Designing a minibinder against a Methylovulum cupredoxin domain

The binder covers a patch of loops, strands and a little helix on its target, a cupredoxin domain-containing protein from Methylovulum. This surface mixes hydrophobic side chains with acidic and basic ones.

Target sequence: MNAYWKKCLLCLLLLTPLAATANAGPPVIVIKASKFLFQPSKIELKKGQTVILEFTSSDRMHGFSLPDFAVRADIEPGKPMRVSFTPDKAGSFAFRCDIFCGDGHEEMAGEIIVRDEG

Starting binder, 82 residues: QKFKKILLRIVYTKITIDEILRLFRENGRVVLKYNGIPIRFLYIIRRFLVAEDDGKRFFFRIDKKGFLVRMSPEDYEKYAAQ

The two are predicted to dock like this:
């Protein structure tokens, strides 16, 4: 008798929008630096949306420079580094390594694409 | 007697090697800003710039795009000797 009723209750629970338990803060984008690349090397953001960039390195010290937004970080092995910012203009903006890391250093770059949601 | 323009970017401040050398000749001292730290210019040799703050040396390479790129002392010794 109650098995059908219990299945209906479970369906209702599954249909409820999930508790958004966690509106814990800005999204975190993990960026891994190594010789001679950033992963990911292409990042899409929304204008006006604050994000946290979390940098890691598994090989040696690198730098991250995104001058169009005055964002920069030193990336040391074994020490994750976080920087937050809010992109305030749309477009495509280059970032690069700004600490020499070897003969492939000059090609260690990527791009942030900021979209205007309109 | 010909001079070359080199565009150097130090975080938050753009300055060229020619401007650094001109200011050094005129004032005997140039202070650069690197990541909010004032560092005193010492010399340039080839594609390398050396500066200091309170006895600590900072080494930079001028990359192909004209930016100053920080180097470790170990990398500086390796590449400046070539």
């Amino acid at each position: 008798m109650n098995a059908y009723w219990k299945k209906c209750l479970l369906c209702l629970l599954l249909l409820t929008p999930l508790a958004a338990t966690a509106n814990a803060g800005p999204p975190v984008i993990v960026i891994k630096a190594s010789k001679f690349l950033f992963q990911p090397s292409k990042i899409e953001l929304k204008k006006g949306q604050t994000v946290i960039l979390e940098f890691t390195s598994s090989d040696r010290m690198h730098g991250f420079s995104l001058p169009d937004f005055a964002v920069r970080a030193d990336i040391e092995p074994g020490k994750p580094m976080r920087v937050s910012f809010t992109p305030d203009k749309a477009g495509s903006f280059a970032f690069r390594c700004d600490i020499f890391c070897g003969d492939g250093h000059e090609e260690m770059a990527g791009e942030i694409i900021v979209r205007d949601e309109g | 007697q010909k001079f070359k323009k080199i565009l150097l970017r130090i975080v938050y401040t753009k300055i060229t090697i020619d401007e650094i050398l001109r200011l050094f000749r005129e004032n005997g001292r140039v202070v650069l800003k690197y990541n909010g730290i004032p560092i005193r210019f010492l010399y340039i040799i080839r594609r390398f710039l050396v500066a200091e703050d309170d006895g600590k040396r900072f080494f930079f390479r001028i990359d192909k795009k004209g930016f100053l790129v920080r180097m470790s002392p170990e990398d500086y010794e390796k590449y400046a000797a070539q």

At the start, binder residues Arg61, Val69, Met71, Asp75 and Tyr79 gather around the target's Phe100, whose backbone hydrogen-bonds to that of binder Arg70. Asp75 also forms a salt bridge with target Arg60, Val69 touches target His105, and binder Asn35 rests against target Arg72.

All structures and binding effects here are computed estimates that experiments would have to confirm. Each mutant is made from, and compared with, the best binder so far, called the reference.

1. Problem: Is predicted binding worse or better with Val69→Ile and Arg70→Glu? Solution: Worse. In the reference, these strand neighbours both meet target Phe100, Val69 by packing and Arg70 through its backbone. The mutant cannot be placed reliably on the target, so its contacts cannot tell us whether added bulk or reversed charge is responsible.

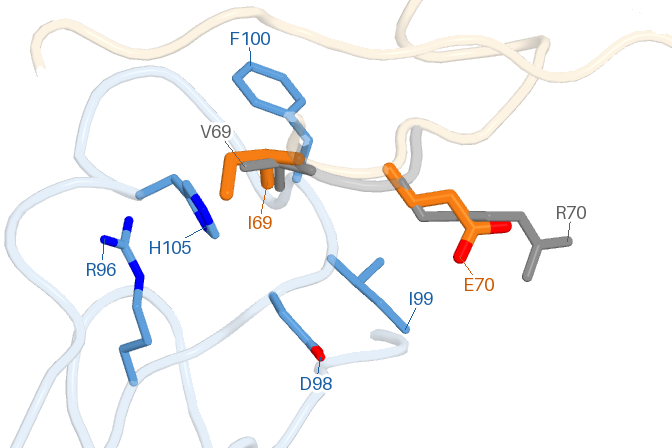
Val69→Ile and Arg70→Glu near target Asp98, Phe100 and His105, with old side chains gray, new ones orange and target residues blue. Dashes in these pictures mark polar contacts in a single prediction; the description keeps to bonds found in a majority of the models.

2. Problem: Is modelled binding enhanced by the Asp63→Ile and Arg70→Ile mutant? Solution: No, diminished. Two charged strand residues become hydrophobic: Asp63, which grazes target Glu106, and Arg70, whose backbone bonds to target Phe100. No dependable binding arrangement emerges, leaving the cause open.

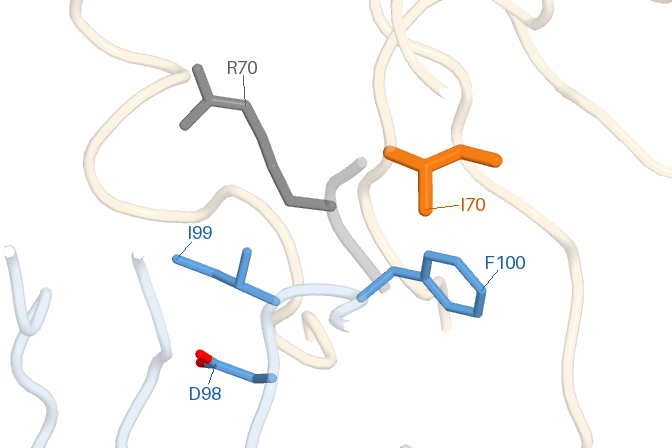
Arg70→Ile near target Asp98, Ile99 and Phe100, with the mutant laid onto the reference pose.

3. Problem: What happens to binding when the binder carries Asp63→Arg and Asp75→Ser? Solution: It is predicted to deteriorate. Serine cannot reproduce the salt bridge from helical Asp75 to target Arg60, a plausible cost. However, position 63 also reverses its charge, and the mutant's placement is uncertain.

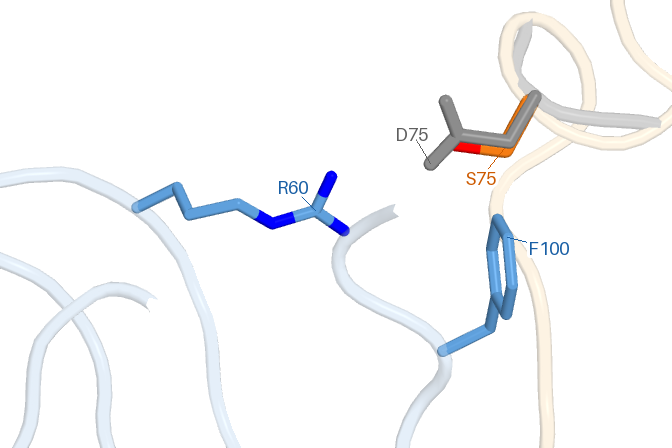
Asp75→Ser near target Arg60 and Phe100, with the mutant laid onto the reference pose.

4. Problem: Is predicted binding worse or better with Arg70→Leu and Tyr79→Phe? Solution: Neither; it is about unchanged, and the reference stays. Both original residues contact target Phe100. Leucine could keep the backbone bond and phenylalanine the ring packing, but without a trustworthy pose this is conjecture.

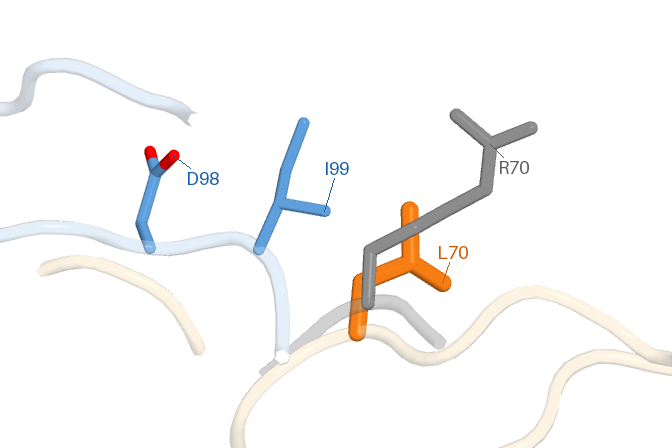
Arg70→Leu beside target Asp98 and Ile99.

5. Problem: Is modelled binding enhanced by the Asp63→Asn and Phe67→Tyr mutant? Solution: No, essentially unaltered, so neither edit is kept. Neither new strand residue holds a lasting contact, but the binder shifts. Its Lys56 pairs with target Asp74, and its Arg70 and Ser72 meet target Ile99 and Met61, respectively. Meanwhile, binder Met71 and Tyr79 leave target Phe100 and Val69 leaves target His105, so gains and losses may cancel.

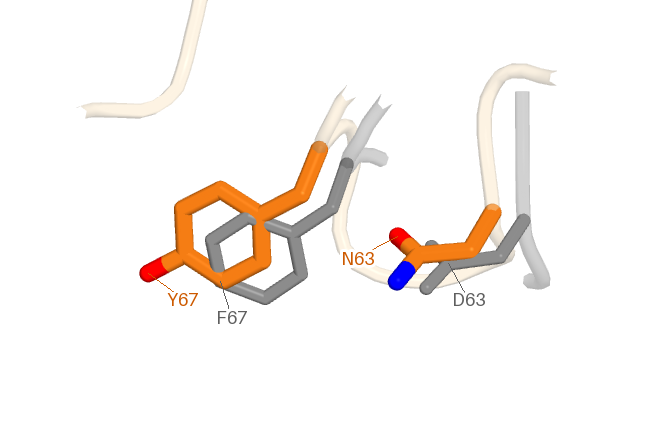
Asp63→Asn and Phe67→Tyr, with the old binder laid onto the new pose and no target residue close enough to draw.

6. Problem: What happens to binding when the binder carries Ala51→Gly? Solution: It is predicted to improve, and this mutant becomes the reference. Neither residue at this strand position stays in touch with the target. Elsewhere, binder Tyr34 now leans on target Arg72, and binder Asp63 packs against target His105 and hydrogen-bonds to it. Removing a methyl group may act indirectly, letting the binder's strands settle differently.

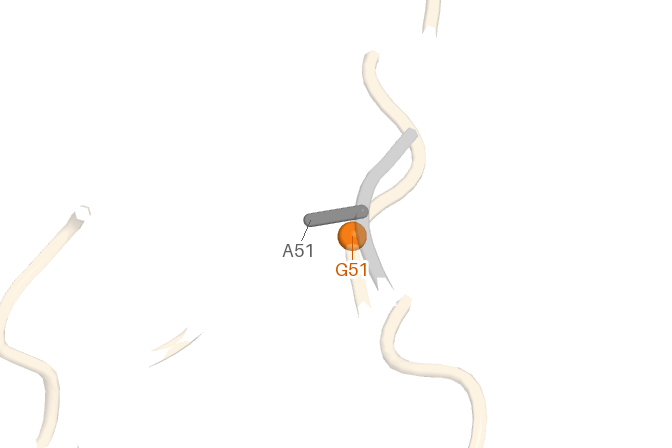
Ala51→Gly, with no target residue close enough to draw.

7. Problem: Is predicted binding worse or better with Tyr12→Arg and Asp63→Glu? Solution: Worse. Loop position 12 still rests on target Pro67. Glu63, however, loses aspartate's salt bridge to target Arg96 and hydrogen bond to target His105, while remaining near the like charge of target Glu106. Binder Lys64 also lets go of Glu106. The longer acid may fit poorly, though the edits are not separated here.

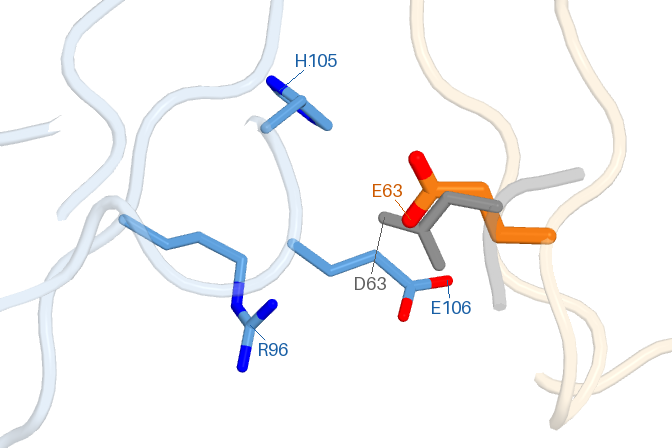
Asp63→Glu near target Arg96, His105 and Glu106.

8. Problem: Is modelled binding enhanced by the Tyr12→Ser and Ala80→Val mutant? Solution: No, diminished. The small serine gives up tyrosine's packing against target Pro67, while helix position 80 has no stable contact either way. The links from binder Tyr34 to target Arg72 and from binder Asp63 to target His105 also disappear. Either edit could be responsible.

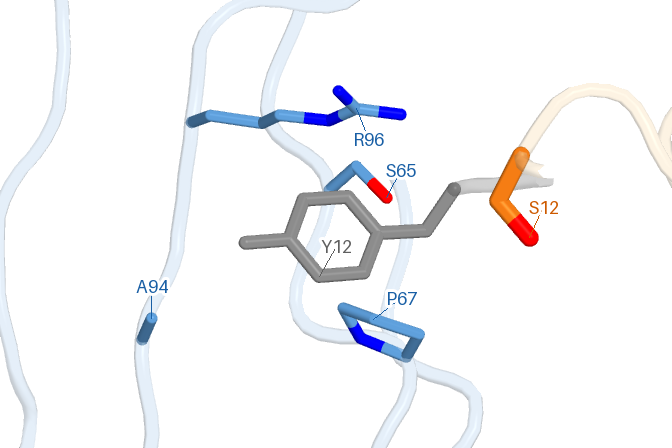
Tyr12→Ser near target Ser65, Pro67, Ala94 and Arg96.

9. Problem: What happens to binding when the binder carries Tyr12→Met and Leu32→Val? Solution: It is expected to improve, and both edits enter the reference. Met12 only brushes target Pro67, and strand position 32 remains out of steady contact. The benefit may come from binder Asn35, which gains hydrogen bonds to target Arg72 and Asp74. These apparently outweigh the salt bridges lost from binder Asp63 to target Arg96 and from binder Arg70 to target Asp74.

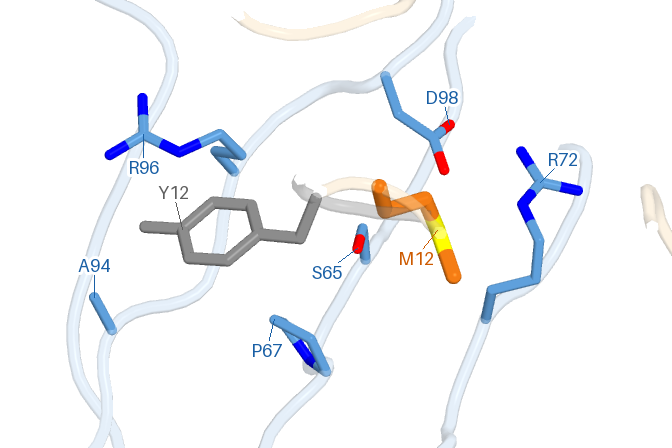
Tyr12→Met near target Ser65, Pro67, Arg72, Arg96 and Asp98.

10. Problem: Is predicted binding worse or better with Arg61→Leu? Solution: Neither; it is about the same, and the edit is not kept. Both side chains lie against target Phe100, and binder Met12 picks up a contact with target Arg96. This suggests that strand position 61 contributes through its hydrocarbon portion and does not need a charge.

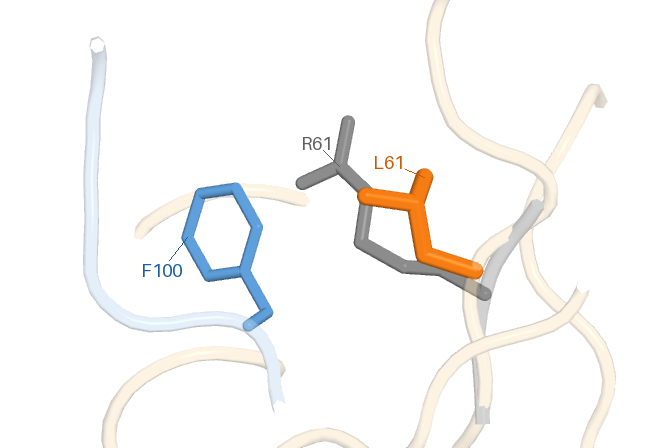
Arg61→Leu beside target Phe100.

11. Problem: Is modelled binding enhanced by the Arg61→Leu and Asp63→Glu mutant? Solution: No, diminished. Leu61 alone is neutral, so suspicion falls on Glu63. This time it keeps the hydrogen bond to target His105 and adds a salt bridge to target Arg96. Yet binder Tyr34 and Asn35 lose their hydrogen bonds to target Asp74, and Asn35 its bond to target Arg72. The longer side chain may make its own contacts at the expense of others.

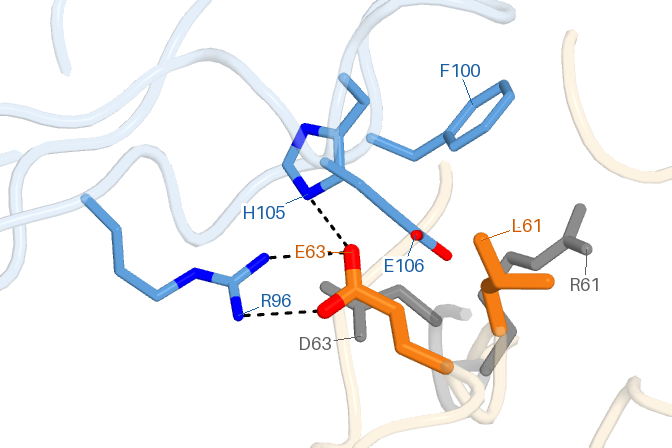
Asp63→Glu and Arg61→Leu near target Arg96, Phe100, His105 and Glu106.

12. Problem: What happens to binding when the binder carries Met12→Glu? Solution: It is predicted to deteriorate sharply. The faint contact with target Pro67 vanishes, as does the hydrogen bond from binder Asp63 to target His105. A carboxylate is costly to strip of water and may be unwelcome near the nonpolar proline, although the contacts only partly explain so large a drop.

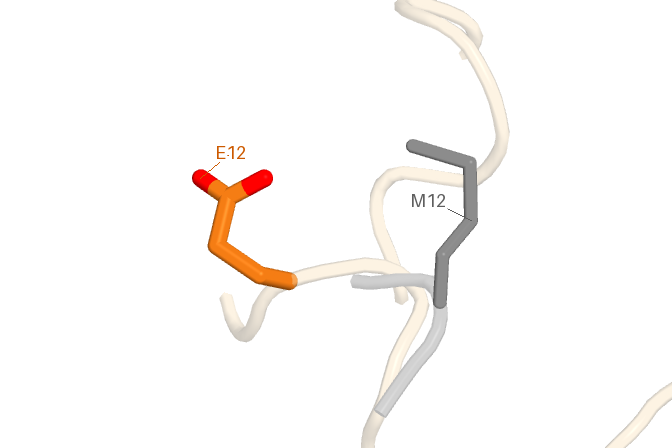
Met12→Glu, with the old binder laid onto the new pose and no target residue close enough to draw.

13. Problem: Is predicted binding worse or better with Met12→Ser and Ser72→Thr? Solution: Better, and both loop edits are carried forward. Ser12 skims target Pro67 much as methionine does. Thr72 keeps a light touch on target Arg60 and now also grazes target Met61 and Ile99. Its extra methyl group may suit those hydrophobic neighbours, but such slight contacts cannot settle which edit helps.

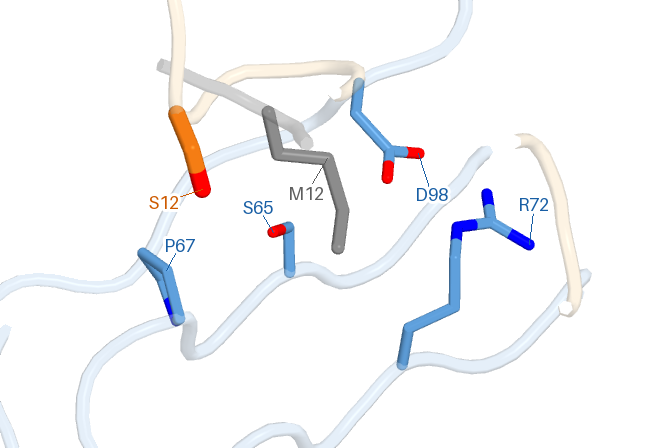
Met12→Ser near target Ser65, Pro67, Arg72 and Asp98.

14. Problem: Is modelled binding enhanced by the Asp75→Gln mutant? Solution: No, greatly diminished. Glutamine still touches target Phe100 and even hydrogen-bonds to its backbone, but the neutral amide cannot form the salt bridge with target Arg60. Binder Asp63 also loses its bond to target His105. This single edit suggests that negative charge at position 75 is worth much more than the substitute hydrogen bond.

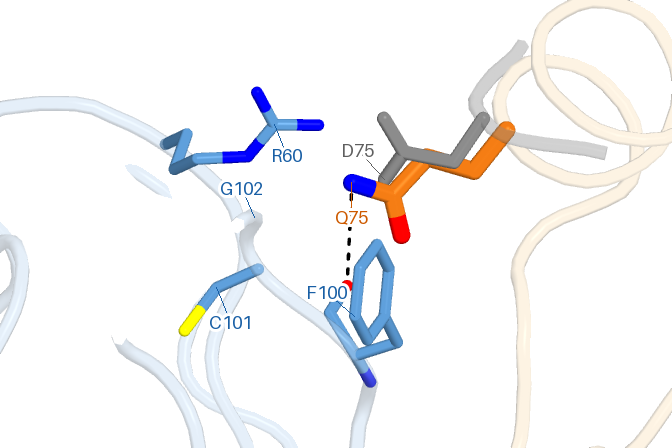
Asp75→Gln near target Arg60, Phe100, Cys101 and Gly102.

15. Problem: What happens to binding when the binder carries Ile10→Leu and Arg61→Met? Solution: It is expected to improve, making this mutant the reference. Loop residue Leu10 keeps the contact with target Asp98, and Met61 the one with target Phe100. Binder Val11 and Ser12 now settle against target Pro67. Leucine branches farther from the backbone than isoleucine, which may ease the loop into place, though Met61 could also contribute.

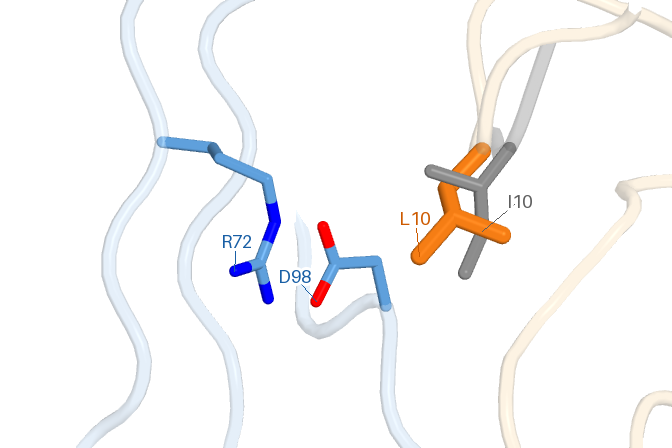
Ile10→Leu near target Arg72 and Asp98.

16. Problem: Is predicted binding worse or better with Thr72→Val and Asp75→Pro? Solution: Far worse. Val72 sits more firmly against target Met61 and Ile99 and makes a backbone hydrogen bond to target Arg60. But Pro75 loses both the Arg60 salt bridge and the contact with target Phe100, which binder Tyr79 also leaves. Binder Glu74 pairs with Arg60 instead, without rescuing the result. Proline may distort the helix as well as removing the charge.

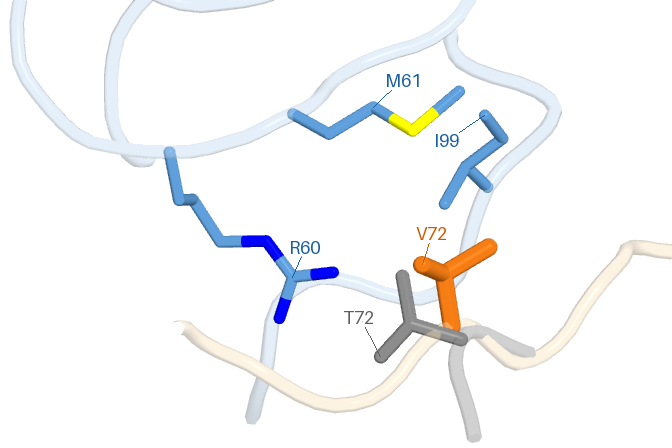
Thr72→Val near target Arg60, Met61 and Ile99.

17. Problem: Is modelled binding enhanced by the Asp63→Ser and Phe67→Tyr mutant? Solution: No, diminished. Either ring at position 67 lies against target Arg96. Ser63 removes a like charge beside target Glu106 but gives up the hydrogen bond and packing with target His105, and binder Val11 and Ser12 slip off target Pro67. These losses seem to outweigh both that relief and a new backbone hydrogen bond between binder Lys65 and Glu106.

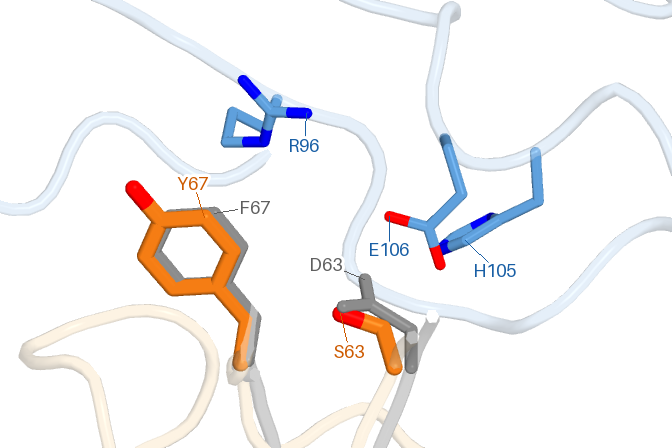
Asp63→Ser and Phe67→Tyr near target Arg96, His105 and Glu106.

18. Problem: What happens to binding when the binder carries Phe67→Leu and Arg70→Glu? Solution: It is predicted to deteriorate greatly. Leu67 still meets target Arg96. Glu70 retains the backbone bonds to target Asp98 and Phe100 and gains a salt bridge to target Arg72, but sits close to the negative target Asp74. Binder Val11 and Ser12 again leave target Pro67. Charge repulsion, the missing aromatic ring or both may be to blame.

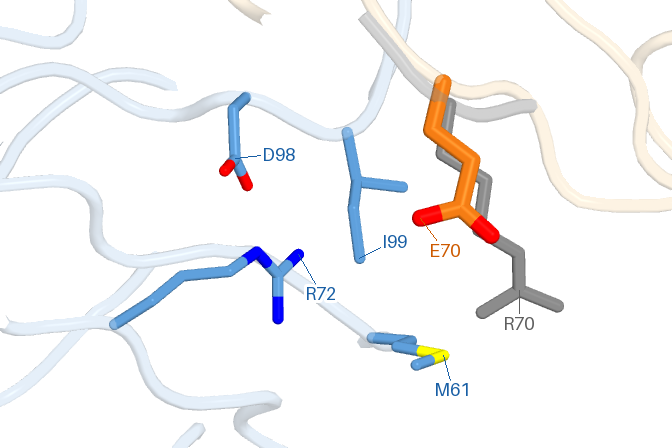
Arg70→Glu near target Met61, Arg72, Asp98 and Ile99.

The best design overall is mutant 15, which differs from the start by Ile10→Leu, Tyr12→Ser, Leu32→Val, Ala51→Gly, Arg61→Met and Ser72→Thr. It is predicted to bind far better than the starting binder, and its interface is modelled with confidence.

Final sequence: QKFKKILLRLVSTKITIDEILRLFRENGRVVVKYNGIPIRFLYIIRRFLVGEDDGKRFFFMIDKKGFLVRMTPEDYEKYAAQ

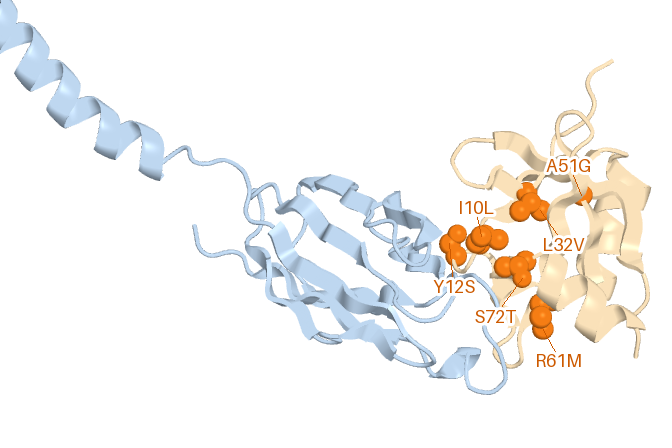
The whole final complex, with the target pale blue, the binder pale orange and side chains that differ from the start as orange spheres.

What does this target want from a binder? The predictions favor surrounding target Phe100 with hydrophobic surface, here from binder Met61, Met71 and Tyr79, while the backbone at position 70 bonds to target Asp98 and Phe100. They favor aspartate at binder position 75 to pair with target Arg60, and aspartate at 63 to reach target His105. Binder Tyr34 and Asn35 supply polar groups for the target's Arg72 and Asp74 patch, and binder Phe67 lies against target Arg96. In the loop facing target Pro67 and Asp98, the favored design has aliphatic residues at 10 and 11 and an uncharged one at 12. Glycine at 51 appears to help indirectly.

The predictions argue against replacing Asp75, lengthening Asp63 or putting glutamate at position 12. Glutamate at 70 also looks unfavorable, though it appears only alongside other edits. A new salt bridge or hydrogen bond is no guarantee of better predicted binding, so weigh it against what the rest of the interface gives up.